Fitting a minibinder to an HxlR-type domain

A tryptophan on one of the target's helices lay at the centre of this binding site, where the helices of a 79-residue minibinder converged. The target was an HTH hxlR-type domain-containing protein from Levilactobacillus, possibly just one domain of it. All structures and effects were computed, and none came from experiment.

Target sequence: MEPTIRGLEATRAIVTQPLQWQVLLLLAEAPQSPGMLSRQIPIWQHWRCWLGLLQLQRHQLVMFHMKQWCWSLTAAGETLRPILNAIQTCNATQKGGNSNDT

Starting binder: DDFERFAEFGAETLEEMVEEDPERAQEQFSEPLEELKEFKGEGDERVEFQVEAQLEAVLRVAKENGFDDLARRVEKVMQ

Predicted starting complex, target first:
């Protein structure tokens, strides 16, 4: 099995919710405070967003920094960037250039 | 201090959900309680701290809004 496919399968076993991928995408751009994440996630997903962050932290993909009051990717989480980049490319082509509307 | 900061942020978020749709909020707060229980059993102090703070947030909101069944379920998980 190709290393990329094997890595994807292992990542799927850890990152199980679509919202967790969305959060990882946001953290790949920059560390995010809970408030910053809240403004980017629909209110009815905030509770599940927090649970998804706990799962990601449990698996050492993200970390909460008490002094900076923010979430960020860990070194292990940074290894997900190729997958995160692919997801961003897929999202952009699916909706037709949403990020350039500002 | 850190516990209270987490609990207050969680409670503020949950209160907004309750204001919009109290029955939907009550359902959504109930769904993940079993998942939170799993985290408490693992012995990771950092995760347990965050779980305890969020359970406290749900408990506060449930008690303030009269969600008695939810409050009881949350208290069971916090044990």
């Amino acid at each position: 099995m190709e290393p990329t496919i094997r890595g994807l399968e292992a990542t799927r076993a850890i990152v199980t919710q679509p919202l967790q991928w969305q959060v990882l995408l946001l953290l790949a751009e920059a560390p995010q405070s809970p408030g910053m994440l809240s403004r980017q996630i629909p209110i009815w997903q905030h509770w599940r967003c927090w649970l998804g962050l706990l799962q990601l932290q449990r698996h050492q993909l993200v970390m909460f920094h008490m002094k900076q009051w923010c979430w960020s990717l860990t070194a292990a989480g940074e290894t997900l960037r190729p997958i995160l980049n692919a997801i961003q490319t897929c999202n952009a082509t699916q909706k037709g250039g949403n990020s350039n509307d500002t | 201090d850190d516990f209270e900061r987490f609990a207050e942020f969680g409670a503020e978020t949950l209160e907004e959900m309750v204001e919009e749709d109290p029955e939907r909020a009550q359902e959504q707060f109930s769904e993940p309680l079993e998942e939170l229980k799993e985290f408490k059993g693992e012995g990771d102090e950092r995760v347990e701290f965050q779980v305890e703070a969020q359970l406290e947030a749900v408990l506060r909101v449930a008690k303030e809004n009269g969600f008695d069944d939810l409050a009881r379920r949350v208290e069971k998980v916090m044990q």

That central residue was target Trp47. Each step made several replacements in the template, meaning the best binder so far.

Met17Trp + Glu31Ser was worth a look, because it impaired predicted binding. On binder helix 1, the new tryptophan kept target Trp44 but traded Ile43 for Trp47. On helix 2, serine gave up the glutamate's salt bridge to target Arg48. Either loss could have mattered.

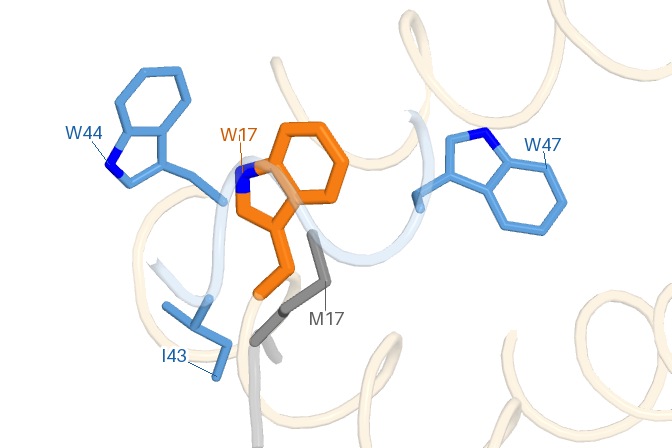
Met17Trp is shown with the old side chain gray, the new one orange, and target Ile43, Trp44 and Trp47 blue. Dashes in these pictures mark polar contacts in a single prediction; only those that persist from model to model count as bonds in the text.

Here was the deal with Arg24Ser + Leu36Val + Phe39Val: it was predicted to bind worse. All three shortened side chains on binder helix 2. Position 24 let go of target Trp44, position 36 of target Trp47 and Trp50, and position 39 of target Leu54. Valine is hydrophobic, but apparently lacked the reach needed here.

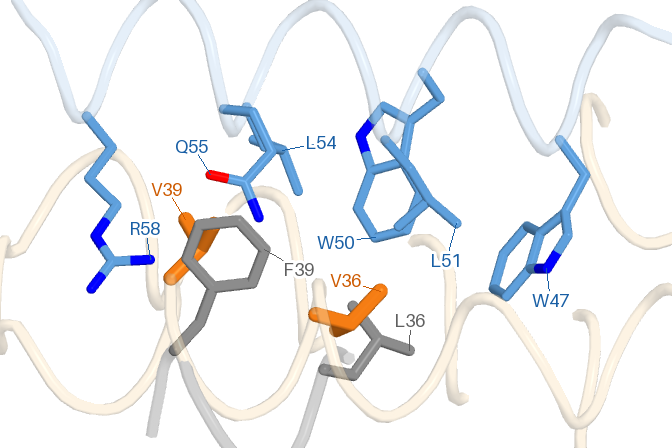
Leu36Val and Phe39Val appear with target Trp47, Leu51, Leu54 and Arg58.

A quick pass on Arg46Glu + Gln50Leu: it seemed neutral for predicted binding. On binder helix 3, leucine still rested against target Leu54 but could not keep the glutamine's hydrogen bond to target Gln57. The new glutamate bonded to Gln57 instead, perhaps compensating. Neither was kept.

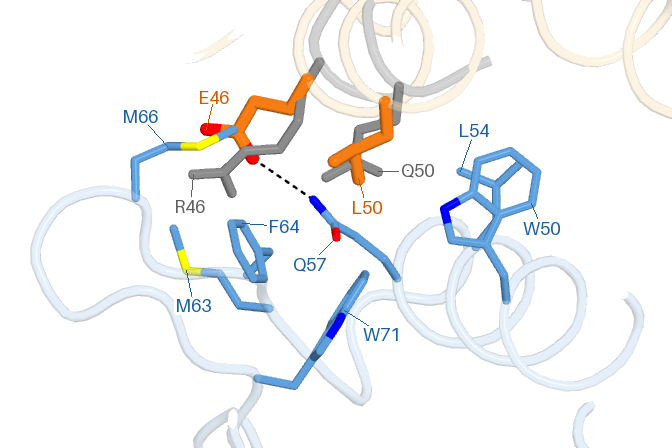
Arg46Glu and Gln50Leu appear with target Leu54 and Gln57.

When Arg5Thr + Glu20Asp + Glu31Pro went into the binder, predicted affinity fell. Threonine added contact with target Met66, and aspartate hydrogen-bonded to target Trp44, but the salt bridge to target Arg48 disappeared again. Proline, lacking a backbone amide hydrogen, may also have strained binder helix 2.

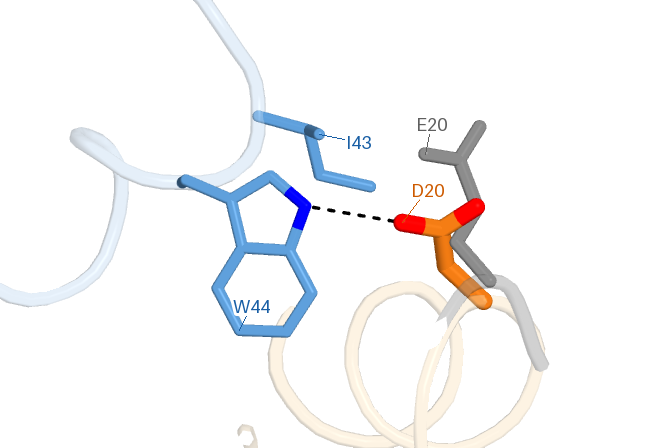
Glu20Asp is shown with target Ile43 and Trp44.

Pro32Ser + Val47Ile deserved a look, because it improved predicted binding. Binder Pro32 had leaned on target Trp47 and Leu51, whereas serine left the leucine and hydrogen-bonded to the tryptophan. On binder helix 3, valine had only grazed target Gln57, while the longer isoleucine lay against Arg58. The new bond, the added packing or the removal of a helical proline could each have helped. This became the template.

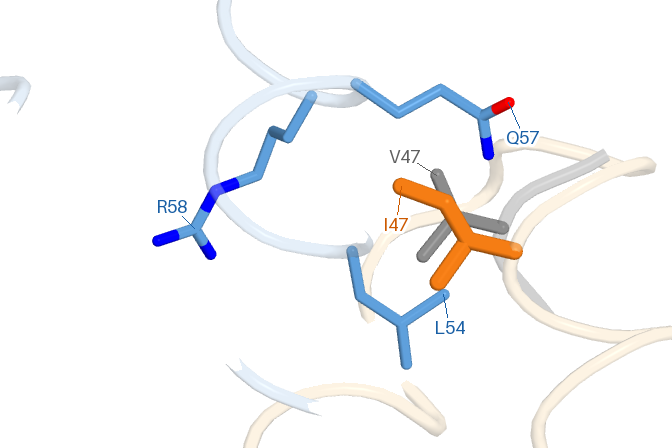
Val47Ile is shown with target Leu54, Gln57 and Arg58.

The story with Asp2Trp + Leu36Tyr was that modelled binding stayed about the same. At the start of binder helix 1, tryptophan extended the contact with target Met66 to Lys67 and Trp69. Tyrosine exchanged target Trp50 for Leu54. The larger rings brought no net benefit and were not carried forward.

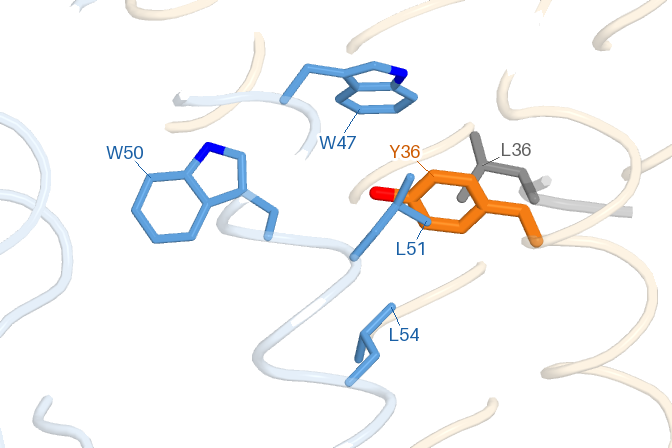
Leu36Tyr appears with target Trp47, Trp50, Leu51 and Leu54.

A quick pass on Arg5Pro + Leu36Gly: it seemed to hurt predicted binding badly. Binder Leu36 had nestled among target Trp47, Trp50 and Leu51, but glycine scarcely reached even Leu51. Proline all but lost the arginine's contact with target Trp69. Both new residues also tend to destabilize helices, which may have compounded the lost packing.

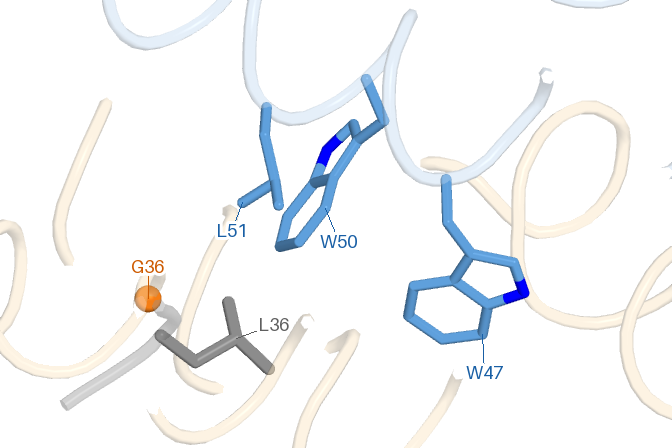
Leu36Gly appears with target Trp47, Trp50 and Leu51.

With Gly10Met + Glu20Val in the binder, predicted affinity rose sharply. The glycine on helix 1 had made no lasting contact, whereas methionine reached target Trp50, and binder Thr13 and Leu14 now met that ring too. Valine lay against target Trp44, as glutamate had. Burying Trp50 and replacing a helical glycine were plausible causes, although the valine's share could not be separated. Both replacements entered the template.

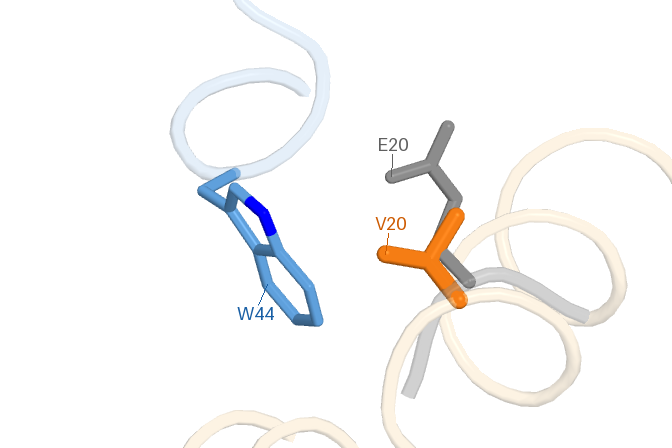
Glu20Val is shown with target Trp44.

Glu16Arg + Phe49Met merited a look, because it weakened predicted binding. The glutamate on binder helix 1 had rested on target Ile43, which arginine only brushed. On binder helix 3, methionine lost the phenylalanine's contact with target Met66.

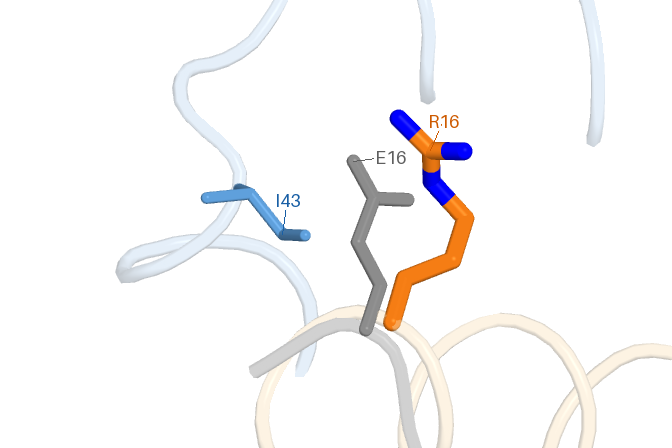
Glu16Arg is shown with target Ile43.

Here was the deal with Ala25Leu + Glu35Tyr + Phe39Ile: it bound worse in the prediction. Along binder helix 2, leucine gained target Trp47 and tyrosine added target Gln55. However, binder Phe39 had spanned target Leu54, Gln55 and Arg58, and isoleucine kept only a glancing touch on Arg58. As with valine earlier, a branched side chain seemed a poor substitute for the ring.

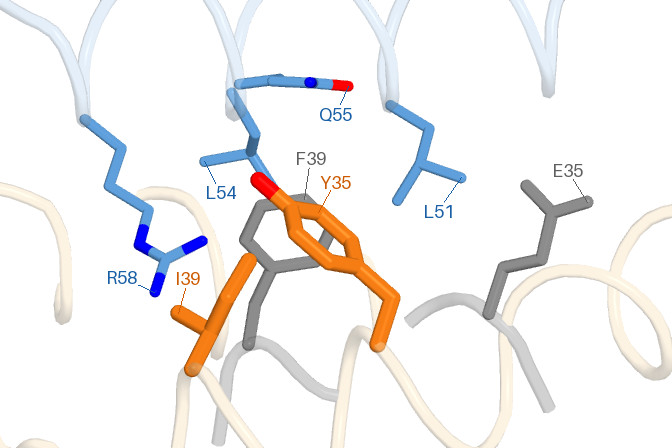
Glu35Tyr and Phe39Ile appear with target Leu51, Leu54, Gln55 and Arg58.

In brief, Phe6Tyr + Thr13Asp + Glu16Arg seemed neutral for computed binding. On binder helix 1, tyrosine kept target Phe64 and Trp69 but lost Pro34 and Met66, and arginine again hardly met target Ile43. Aspartate added hydrogen bonds to target His46 and Trp50, where threonine had only packed, possibly offsetting those losses. The template stayed unchanged.

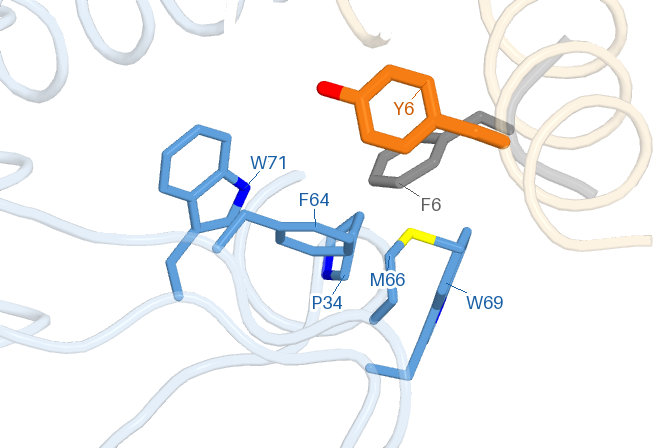
Phe6Tyr appears with target Pro34, Phe64, Met66 and Trp69.

When Ser32Leu + Glu42Ser + Gln54Leu went in, predicted affinity held. Binder Leu32 added target Leu51, while serine gave up the salt bridge from binder helix 2 to target Arg58. On helix 3, binder Gln54 had touched target Trp50 and hydrogen-bonded to Trp47, but leucine retained only Trp50. Gains and losses may have cancelled, and nothing was kept.

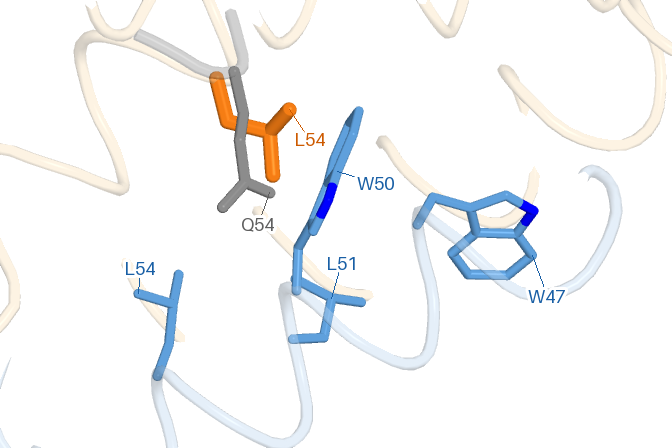
Gln54Leu is shown with target Trp47, Trp50, Leu51 and Leu54.

Glu42Met + Gln54Met was worth a look, because it impaired modelled binding. Binder Met54 spread across target Trp47, Trp50, Leu51 and Leu54, at the price of the glutamine's hydrogen bond. Binder Met42 touched target Arg58 but could not pair with its charge, and binder Thr13 slipped off target His46 and Trp50. Those losses may have outweighed the broader packing.

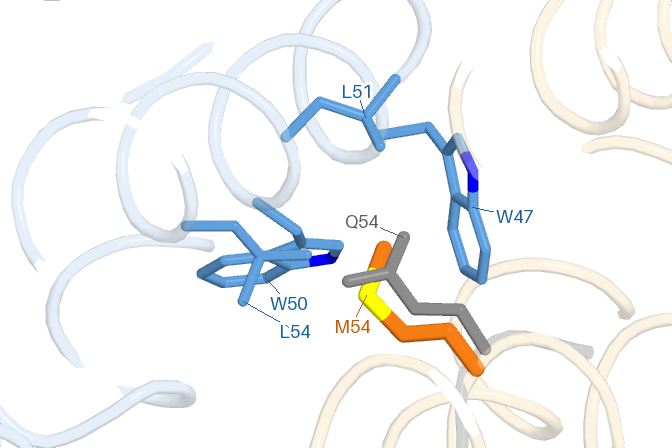
Gln54Met is shown with target Trp47, Trp50, Leu51 and Leu54.

The story with Glu16Ala + Phe39Asp + Val51Leu was that it was predicted to bind far worse. Aspartate formed a hydrogen bond to target Gln55 and a salt bridge to Arg58, but abandoned Leu54. Alanine nearly lost target Ile43, and leucine on binder helix 3 only skimmed target Leu54, as valine had. The polar bonds probably could not repay the loss of surface buried by the ring.

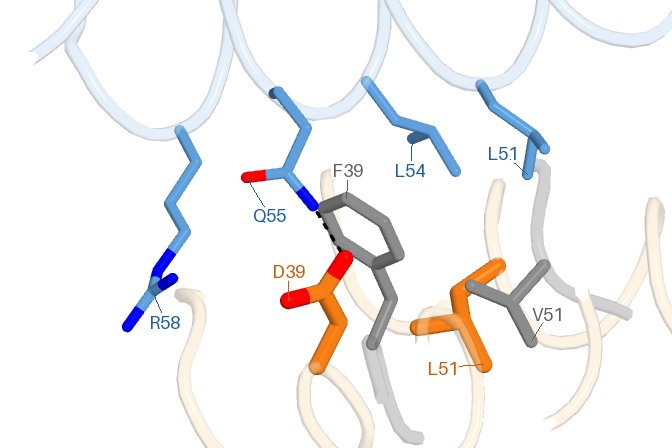
Phe39Asp and Val51Leu appear with target Leu54, Gln55 and Arg58.

A quick pass on Thr13Asp + Met17Phe + Gln54Met: it seemed to help predicted binding. Aspartate again hydrogen-bonded to target His46 and Trp50, whose ring NH groups suit a carboxylate. Phenylalanine preserved the contacts with target Ile43 and Trp44, and binder Met54 again covered the target's central tryptophans and leucines. Binder Asp13 and Met54 had each appeared before without a net gain, so their company evidently mattered, perhaps including the retained Glu42. All three replacements joined the template.

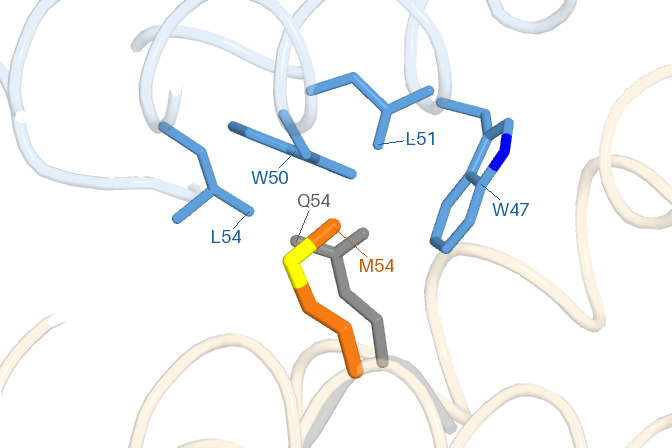
Gln54Met appears with target Trp47, Trp50, Leu51 and Leu54.

Once Met10Phe + Ser32Glu + Arg46Gln was in the binder, predicted affinity dropped. Phenylalanine added target Trp47 to its Trp50 contact, and glutamine hydrogen-bonded to target Gln57 and the backbone of Phe64. Glutamate, however, lay against target Leu51 without the serine's bond to Trp47, and binder Leu36 lost that ring too. Disturbed packing there, or a charge beside hydrophobic surface, may have been responsible.

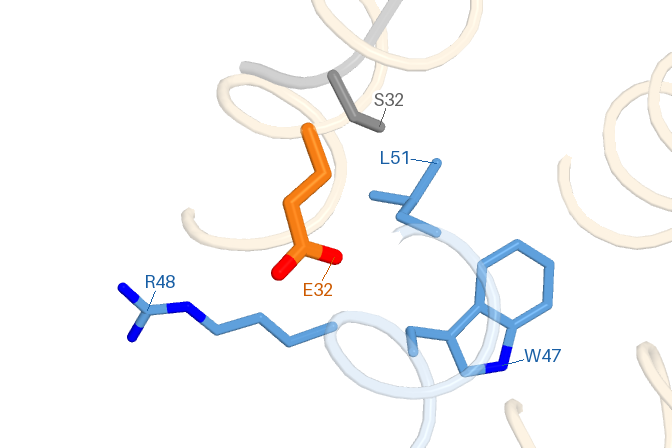
Ser32Glu is shown with target Trp47, Arg48 and Leu51.

Asp13Met + Glu42Trp + Gln50Ile deserved a look, because it weakened predicted binding. Isoleucine gained target Trp50, Phe64 and Trp71, but each replacement erased polar bonding: binder position 13 to target His46 and Trp50, position 42 to target Arg58, and position 50 to target Gln57. The added hydrophobic contact apparently did not compensate.

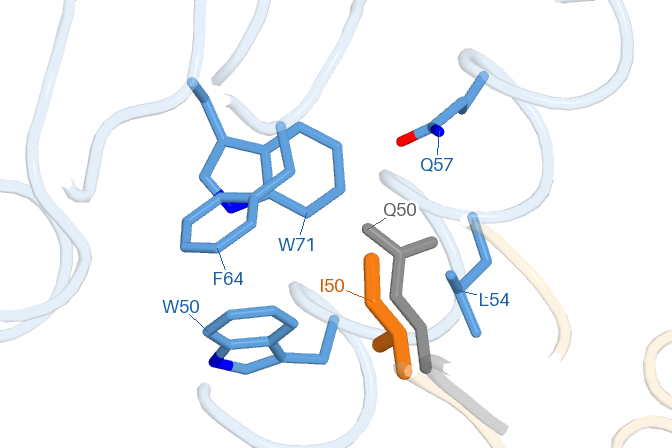
Gln50Ile appears with target Trp50, Leu54, Gln57, Phe64 and Trp71.

The best design overall carried Gly10Met + Thr13Asp + Met17Phe + Glu20Val + Pro32Ser + Val47Ile + Gln54Met. It was predicted to bind far better than the start, and its interface was modelled with confidence.

Final binder: DDFERFAEFMAEDLEEFVEVDPERAQEQFSESLEELKEFKGEGDERIEFQVEAMLEAVLRVAKENGFDDLARRVEKVMQ

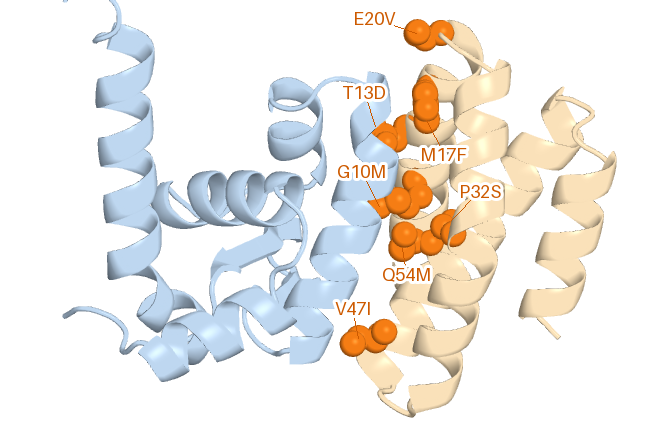
The whole final complex is shown with the target pale blue, the binder pale orange and the side chains that differ from the start as orange spheres.

The predictions favored hydrophobic cover over target Trp47, Trp50, Leu51 and Leu54, supplied by binder Met10, Leu14, Leu36, Met54 and the ring of Phe39. To the sides, binder Phe6 and Phe9 met target Trp69, while binder Phe17 and Val20 met target Ile43. The favored design also had well-placed polar partners: binder Asp13 for target His46 and Trp50, binder Ser32 for target Trp47, and binder Glu42 for target Arg58, against which binder Ile47 also rested.

Because replacements always came in groups, these preferences remained inferences. With that caution, the predictions argued against shrinking binder Leu36, removing the ring at position 39, putting prolines into helices, or trading several polar bonds at once for hydrophobic bulk.